Designing a minibinder against a Fusarium phasin domain-containing protein

The target is a phasin domain-containing protein from Fusarium, possibly one domain of it: MASSNKSNRAASTARDFNNTLSSIPAFEAMRFTANYARIAQAELQNCVYQELMVAVKEAANLLPDTFDEWPAEAEEINTRMEEKLKDFDKLAGGFKKFVENARVAAKSQR

The starting binder is: MKEKKILKKLIKKVKKLAKKYSKEAIEFALDVLEEAIENDYDEDEFFDLLEEKAKEVEKIPSEKKEDILKLLQQVGYMATYLIIFEGDEDD

The two are predicted to dock like this:
């Protein structure tokens, strides 16, 4: 929904009363990322799924430690993958977020 | 289920982090992982458990809560990595 509905009911109540939001963005990113991979594996043909996983690693390796915008070479990978994902509502538009979150997850292994 | 394999790997990884995190944080994280194994939680239930435990820890009025929260976040991201990149057995 529109944020006004959340603000009027759920967000206003939760934030005003308990101020417990310090960890929530991280867990939301984790859920998004795990769900994205699960949906991709379930819905994509296996060859497209394997291409996606390779593309995630390629794009992640092209991203500098800090950045405002994706570098052009990584952006080309995003364009290629989004074309293949465009008909999958739960995956379309999410490739960049998935790559960025997967990179955070990879760094946590150290 | 493959979730148990991931949870057991997470236990090993958390034990290796004992020098980085307080004993209290390590014990807390291991207890969370054990609960998930004992109850045969799937991925969604595991992340629900992590988030629930983080919310409980946020209420602790001490410096120890920061250490516990950081470790719970790292556990979540380690789990996410294993879920994404271990489409087969991770050898």
């Amino acid at each position: 929904m529109a944020s006004s509905n959340k603000s009027n009911r759920a967000a206003s109540t939760a934030r005003d009363f308990n101020n417990t939001l310090s960890s929530i963005p991280a867990f939301e990113a984790m859920r998004f990322t795990a769900n994205y991979a699960r949906i991709a594996q379930a819905e994509l043909q296996n060859c497209v799924y394997q291409e996606l996983m390779v593309a995630v690693k390629e794009a992640a390796n092209l991203l500098p430690d800090t950045f405002d915008e994706w570098p052009a070479e990584a952006e080309e990978i995003n364009t290629r993958m989004e074309e293949k994902l465009k008909d999958f509502d739960k995956l379309a538009g999410g490739f960049k977020k998935f790559v960025e979150n997967a990179r955070v997850a990879a760094k946590s292994q150290r | 289920m493959k979730e148990k394999k991931i949870l057991k790997k997470l236990i090993k990884k958390v034990k290796k982090l004992a020098k980085k995190y307080s004993k209290e944080a390590i014990e807390f994280a291991l207890d969370v992982l054990e609960e998930a194994i004992e109850n045969d939680y799937d991925e969604d239930e595991f992340f629900d458990l992590l988030e629930e435990k983080a919310k409980e820890v946020e209420k602790i009025p001490s410096e120890k809560k920061e250490d516990i929260l950081k470790l719970l976040q790292q556990v979540g991201y380690m789990a996410t990595y294993l879920i994404i990149f271990e489409g087969d057995e991770d050898d």

Every structure and outcome here comes from a computational prediction, and none is measured in an experiment.

The first variant makes three substitutions in the binder: E to Y at position 43, Q to K at position 73 and I to Y at position 83. Originally, E43 grazes target R38, Q73 rests on target A26, and I83 lies against target A34. The calculation favors the combination, which becomes the best design so far. Both tyrosines contact target A34, Y83 hydrogen bonds to target R38, and K73 stays on target A26. Broad rings may cover the small alanine well, but this variant cannot apportion the credit.

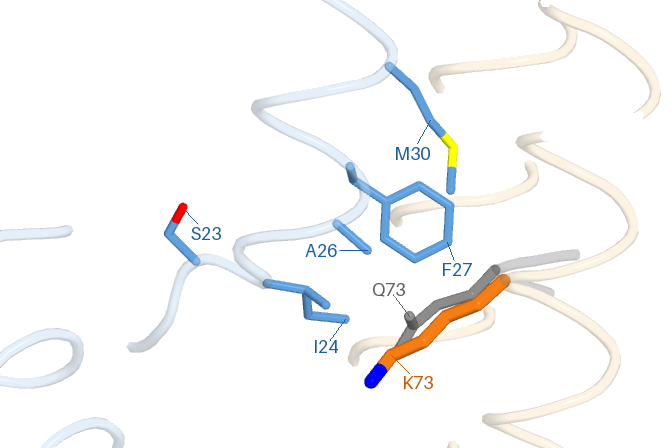
Q to K at binder position 73, with the old side chain gray, the new one orange and target residues, including A26 and F27, blue. Only one of the repeated predictions is pictured each time, with dashes for its possible hydrogen bonds; the discussion ignores those that don't recur across predictions.

Next comes K to I at position 55, where the lysine leans on target I24. Predicted affinity increases, and the substitution is carried forward. The isoleucine has no consistent partner on the target in this model, so the contacts do not explain the gain.

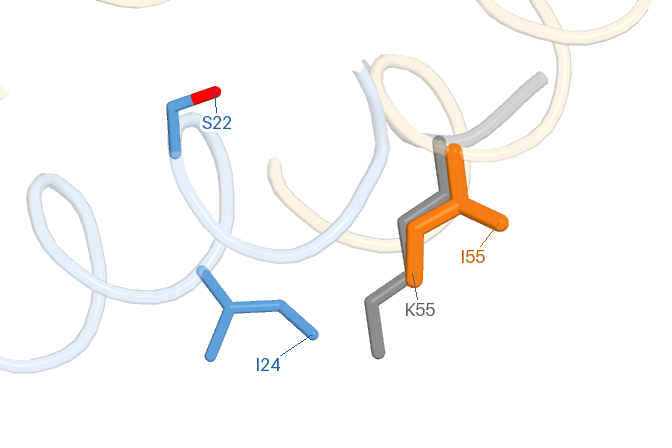
K to I at position 55, with target S22 and I24.

Binder T80 sits against target T33. Changing T to Q at position 80 is predicted to weaken binding greatly. The glutamine reaches target M30 as well as T33, while binder F47 and E51 lose their packing against target F27, and F47 also against target R31. The longer side chain probably crowds a close fit and disturbs the neighboring binder helix.

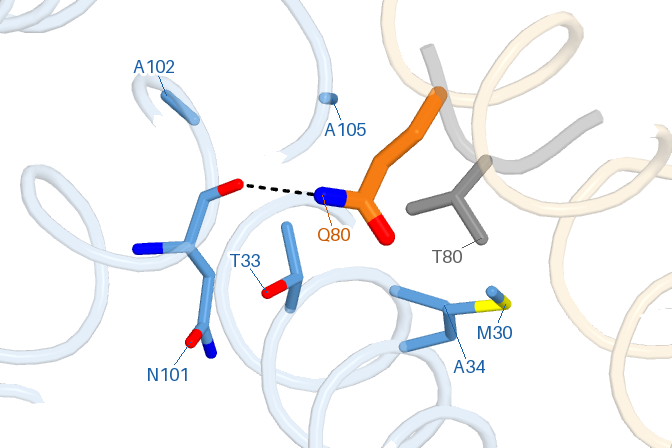
T to Q at position 80, with target M30, T33 and A105.

Y to I at position 83 takes away the ring that covers target A34 and hydrogen bonds to target R38. This reversal is disfavored by the calculation. Isoleucine touches both residues but cannot form the hydrogen bond, and binder Y43 slips off target A34. In this setting, the tyrosine's reach and hydroxyl appear useful.

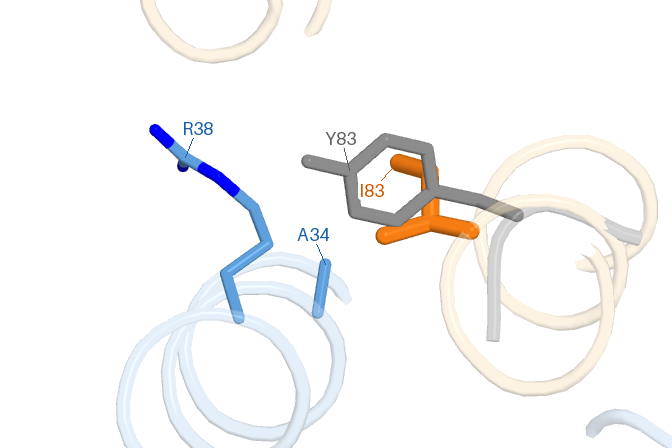
Y to I at position 83, with target A34 and R38.

Binder D48 forms a salt bridge with target R31. With D to Y at position 48, predicted affinity decreases. The tyrosine finds no lasting contact, and binder Y83 loses its hold on target A34 and R38. Removing a negative charge beside the arginine is a likely cause.

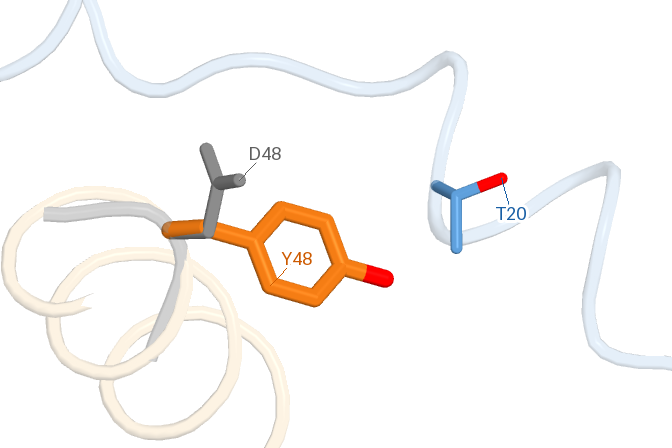
D to Y at position 48, with target T20 and the old binder overlaid on the new pose.

F to I at position 47 replaces a residue that lies against target F27, M30 and R31 and makes a backbone hydrogen bond to R31. The substitution is predicted to strengthen binding and joins the best design so far. I47 still touches target F27 and R31. Binder Y43 and E51 gain hydrogen bonds to the target backbone at M30 and I24, respectively, and binder K73 reaches target F27. A smaller hydrophobic group may let its neighbors settle closer.

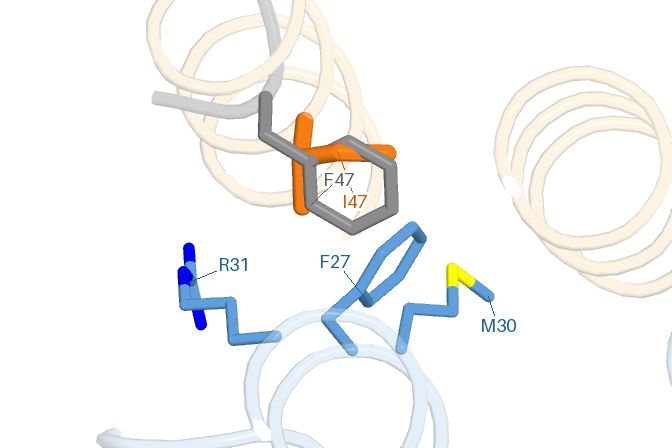
F to I at position 47, with target F27, M30 and R31.

Binder K73 now contacts target A26 and F27. K to R at position 73 leaves predicted affinity about the same, so lysine stays. Arginine keeps only the contact with target A26, which suggests that reaching F27 from here matters little.

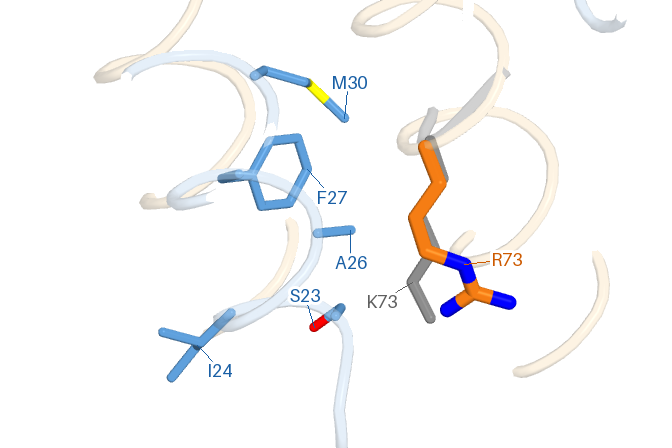
K to R at position 73, with target A26 and F27.

E to S at position 89 alters a residue that does not regularly meet the target. The calculation has no clear preference, and glutamate is retained. Serine also stays out of contact, which probably explains the indifference.

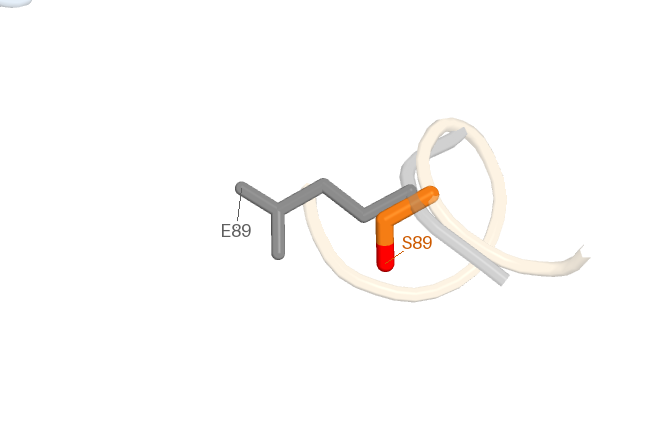
E to S at position 89, with the old binder overlaid on the new pose and no target residue near enough to draw.

The next variant combines I to Y at position 55, Y to V at position 77 and Y to Q at position 83. In the best design so far, I55 now touches target I24, Y77 spans target A26, M30, V104 and A105, and Y83 engages target A34 and R38. Predicted affinity decreases sharply. Y55 stays on target I24 and V77 meets target F17, M30, A105 and S108, but Q83 only skims target A34. Target R38 loses both its hydrogen bond to position 83 and a salt bridge to binder D44. That is a plausible cause, although the three effects cannot be separated.

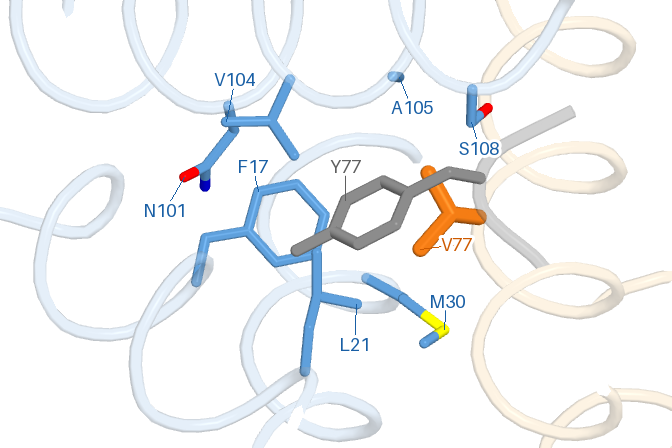
Y to V at position 77, with target F17, M30, A105 and S108.

Y to G at position 77 removes the whole side chain lying across target A26, M30, V104 and A105. Predicted binding is essentially unchanged, and the variant is not kept. Glycine makes only faint contact, while binder T80 picks up target A105. Despite its wide footprint, the ring seems to add little net benefit.

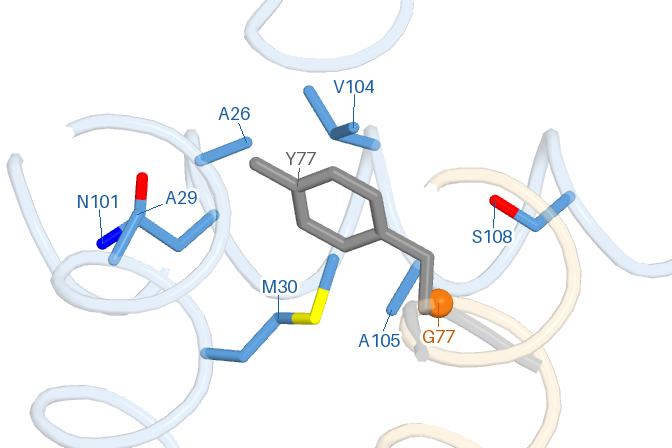
Y to G at position 77, with target A26, M30, V104 and A105.

Binder L72 just brushes target F27. L to F at position 72 is neither favored nor disfavored, and leucine remains. The phenylalanine also only brushes that ring, so the position is probably too peripheral for added bulk to help.

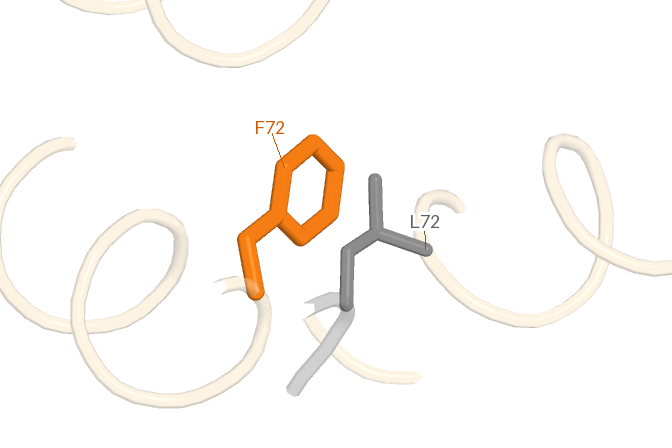
L to F at position 72, with no target residue near enough to draw.

I to V at position 47 trims the side chain resting on target F27 and R31. Predicted affinity holds about level, and isoleucine stays. Valine preserves both contacts, consistent with a site that needs only a compact, branched hydrophobic group.

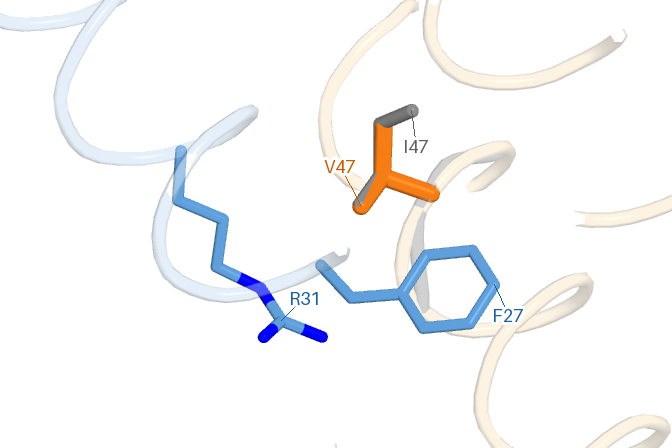
I to V at position 47, with target F27 and R31 and the old binder overlaid on the new pose.

Binder Y43 covers target A34 and hydrogen bonds to the backbone of target M30. Reverting Y to E at position 43 is predicted to weaken binding. Glutamate still touches A34, but the hydrogen bond is gone, and binder I47 leaves target F27. The tyrosine may help because its hydroxyl can donate to a backbone carbonyl, which a carboxylate cannot do.

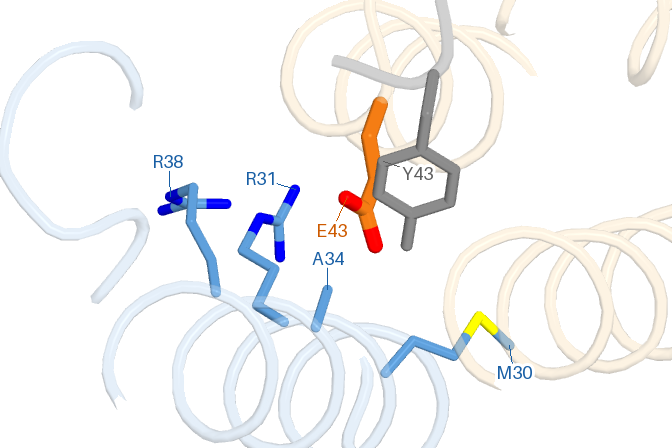
Y to E at position 43, with target M30, R31, A34 and R38.

Y to A at position 77 puts a methyl group in place of the side chain spanning target A26, M30, V104 and A105. The calculation rates the two designs alike, and tyrosine is retained. Alanine touches the target only lightly and the other contacts persist, again suggesting that the ring is dispensable.

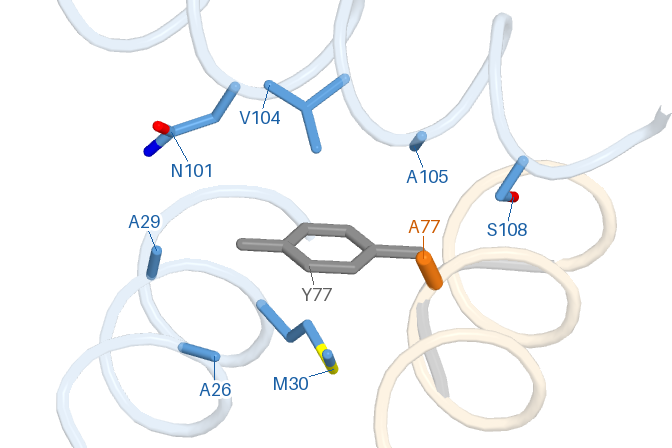
Y to A at position 77, with target A26, M30, V104 and A105.

Another variant joins I to K at position 55, K to E at position 73 and Y to I at position 83. Beforehand, I55 meets target I24, K73 meets target A26 and F27, and Y83 holds target A34 and R38. Predicted affinity hardly moves, and none of the three is adopted. K55 and E73 keep the same partners, while I83 only grazes target A34. Since K55 and I83 were each the less favored choice earlier, E73 may compensate, or those preferences may have faded once position 47 changed. The contacts do not settle which.

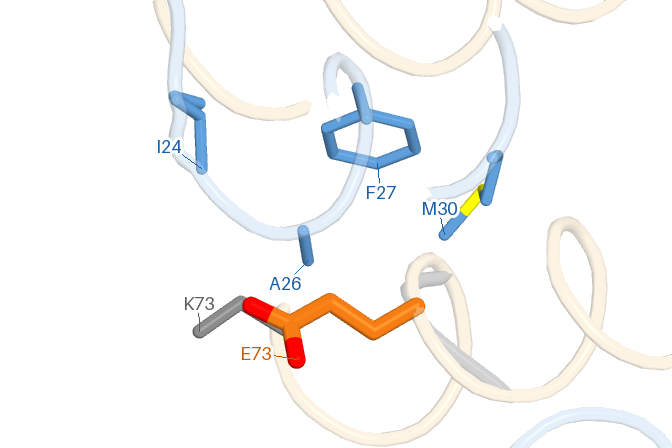
K to E at position 73, with target A26 and F27 and the old binder overlaid on the new pose.

A to F at position 54 enlarges a small residue adjoining target F27. There is no appreciable change in predicted binding, so alanine stays. The ring reaches target I24 as well as F27, so there seems to be room here, but little reward for filling it.

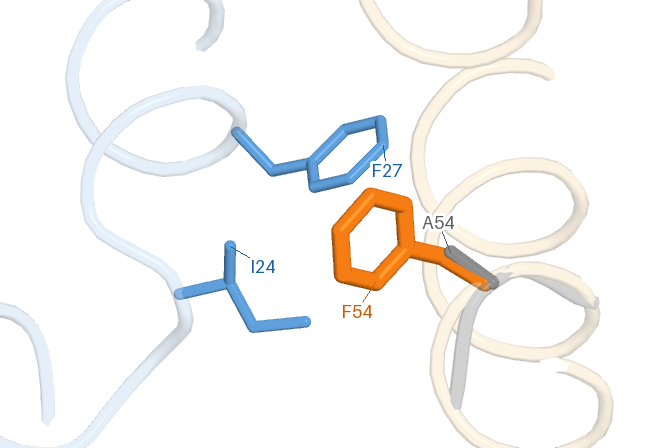
A to F at position 54, with target I24 and F27 and the old binder overlaid on the new pose.

T to S at position 80 comes together with L to Q at position 82 and F to Y at position 85. T80 rests on target T33, L82 skims target Q109, and F85 lies against target K57 and A102. The calculation strongly disfavors this variant. Y85 keeps both partners and adds hydrogen bonds to them, but S80 makes only glancing contacts and Q82 has no dependable partner. Binder K13 and M78 also lose their hydrogen bonds to target Q109. Looser packing at position 80 and the losses at Q109 may outweigh the new bonds, though no single substitution can be blamed.

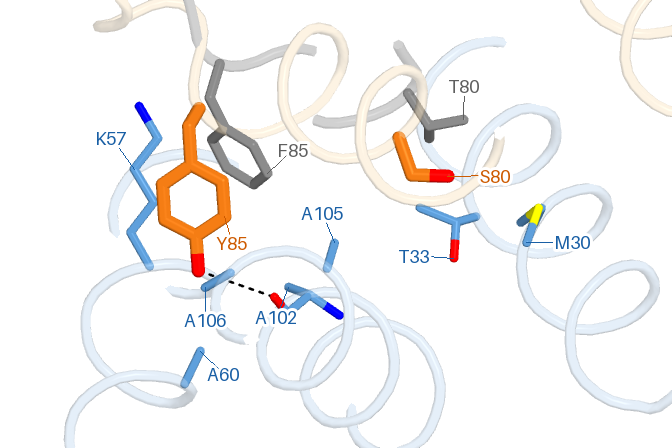
F to Y at position 85 and T to S at position 80, with target M30, T33, K57 and A102.

The best design overall is the one reached with F to I at position 47. It also carries Y43, I55, K73 and Y83, and is predicted to bind far more strongly than the starting binder.

Its sequence is: MKEKKILKKLIKKVKKLAKKYSKEAIEFALDVLEEAIENDYDYDEFIDLLEEKAIEVEKIPSEKKEDILKLLKQVGYMATYLYIFEGDEDD

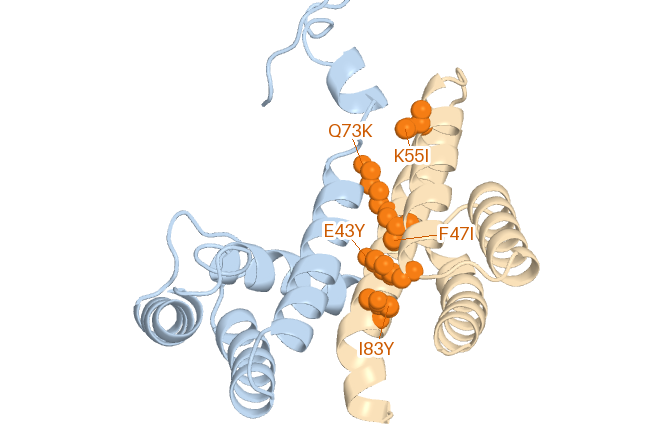
The final complex, with the target pale blue, the binder pale orange and side chains that differ from the start as orange spheres.

The predictions favor a binder whose third and fourth helices cover the target helix from F27 to R38, pairing with its arginines while fitting closely around its nonpolar groups. On the binder, that means tyrosine at position 43 to reach the target backbone, a compact isoleucine or valine at 47, aspartate at 48 opposite target R31, and threonine at 80 against target T33. Tyrosine at 83, beside target R38, and isoleucine at 55 are favored in single comparisons, though their value may depend on the surrounding sequence. Binder positions 54, 72, 73, 77 and 89 tolerate the single substitutions tried, without gaining from them.

The calculation argues against phenylalanine at 47, glutamate at 43, tyrosine in place of the acid at 48 and especially glutamine at 80. Serine at 80 and glutamine at 83 are suspect too, but appear only in disfavored combinations. At this target, extra bulk and extra contacts do not reliably increase predicted affinity.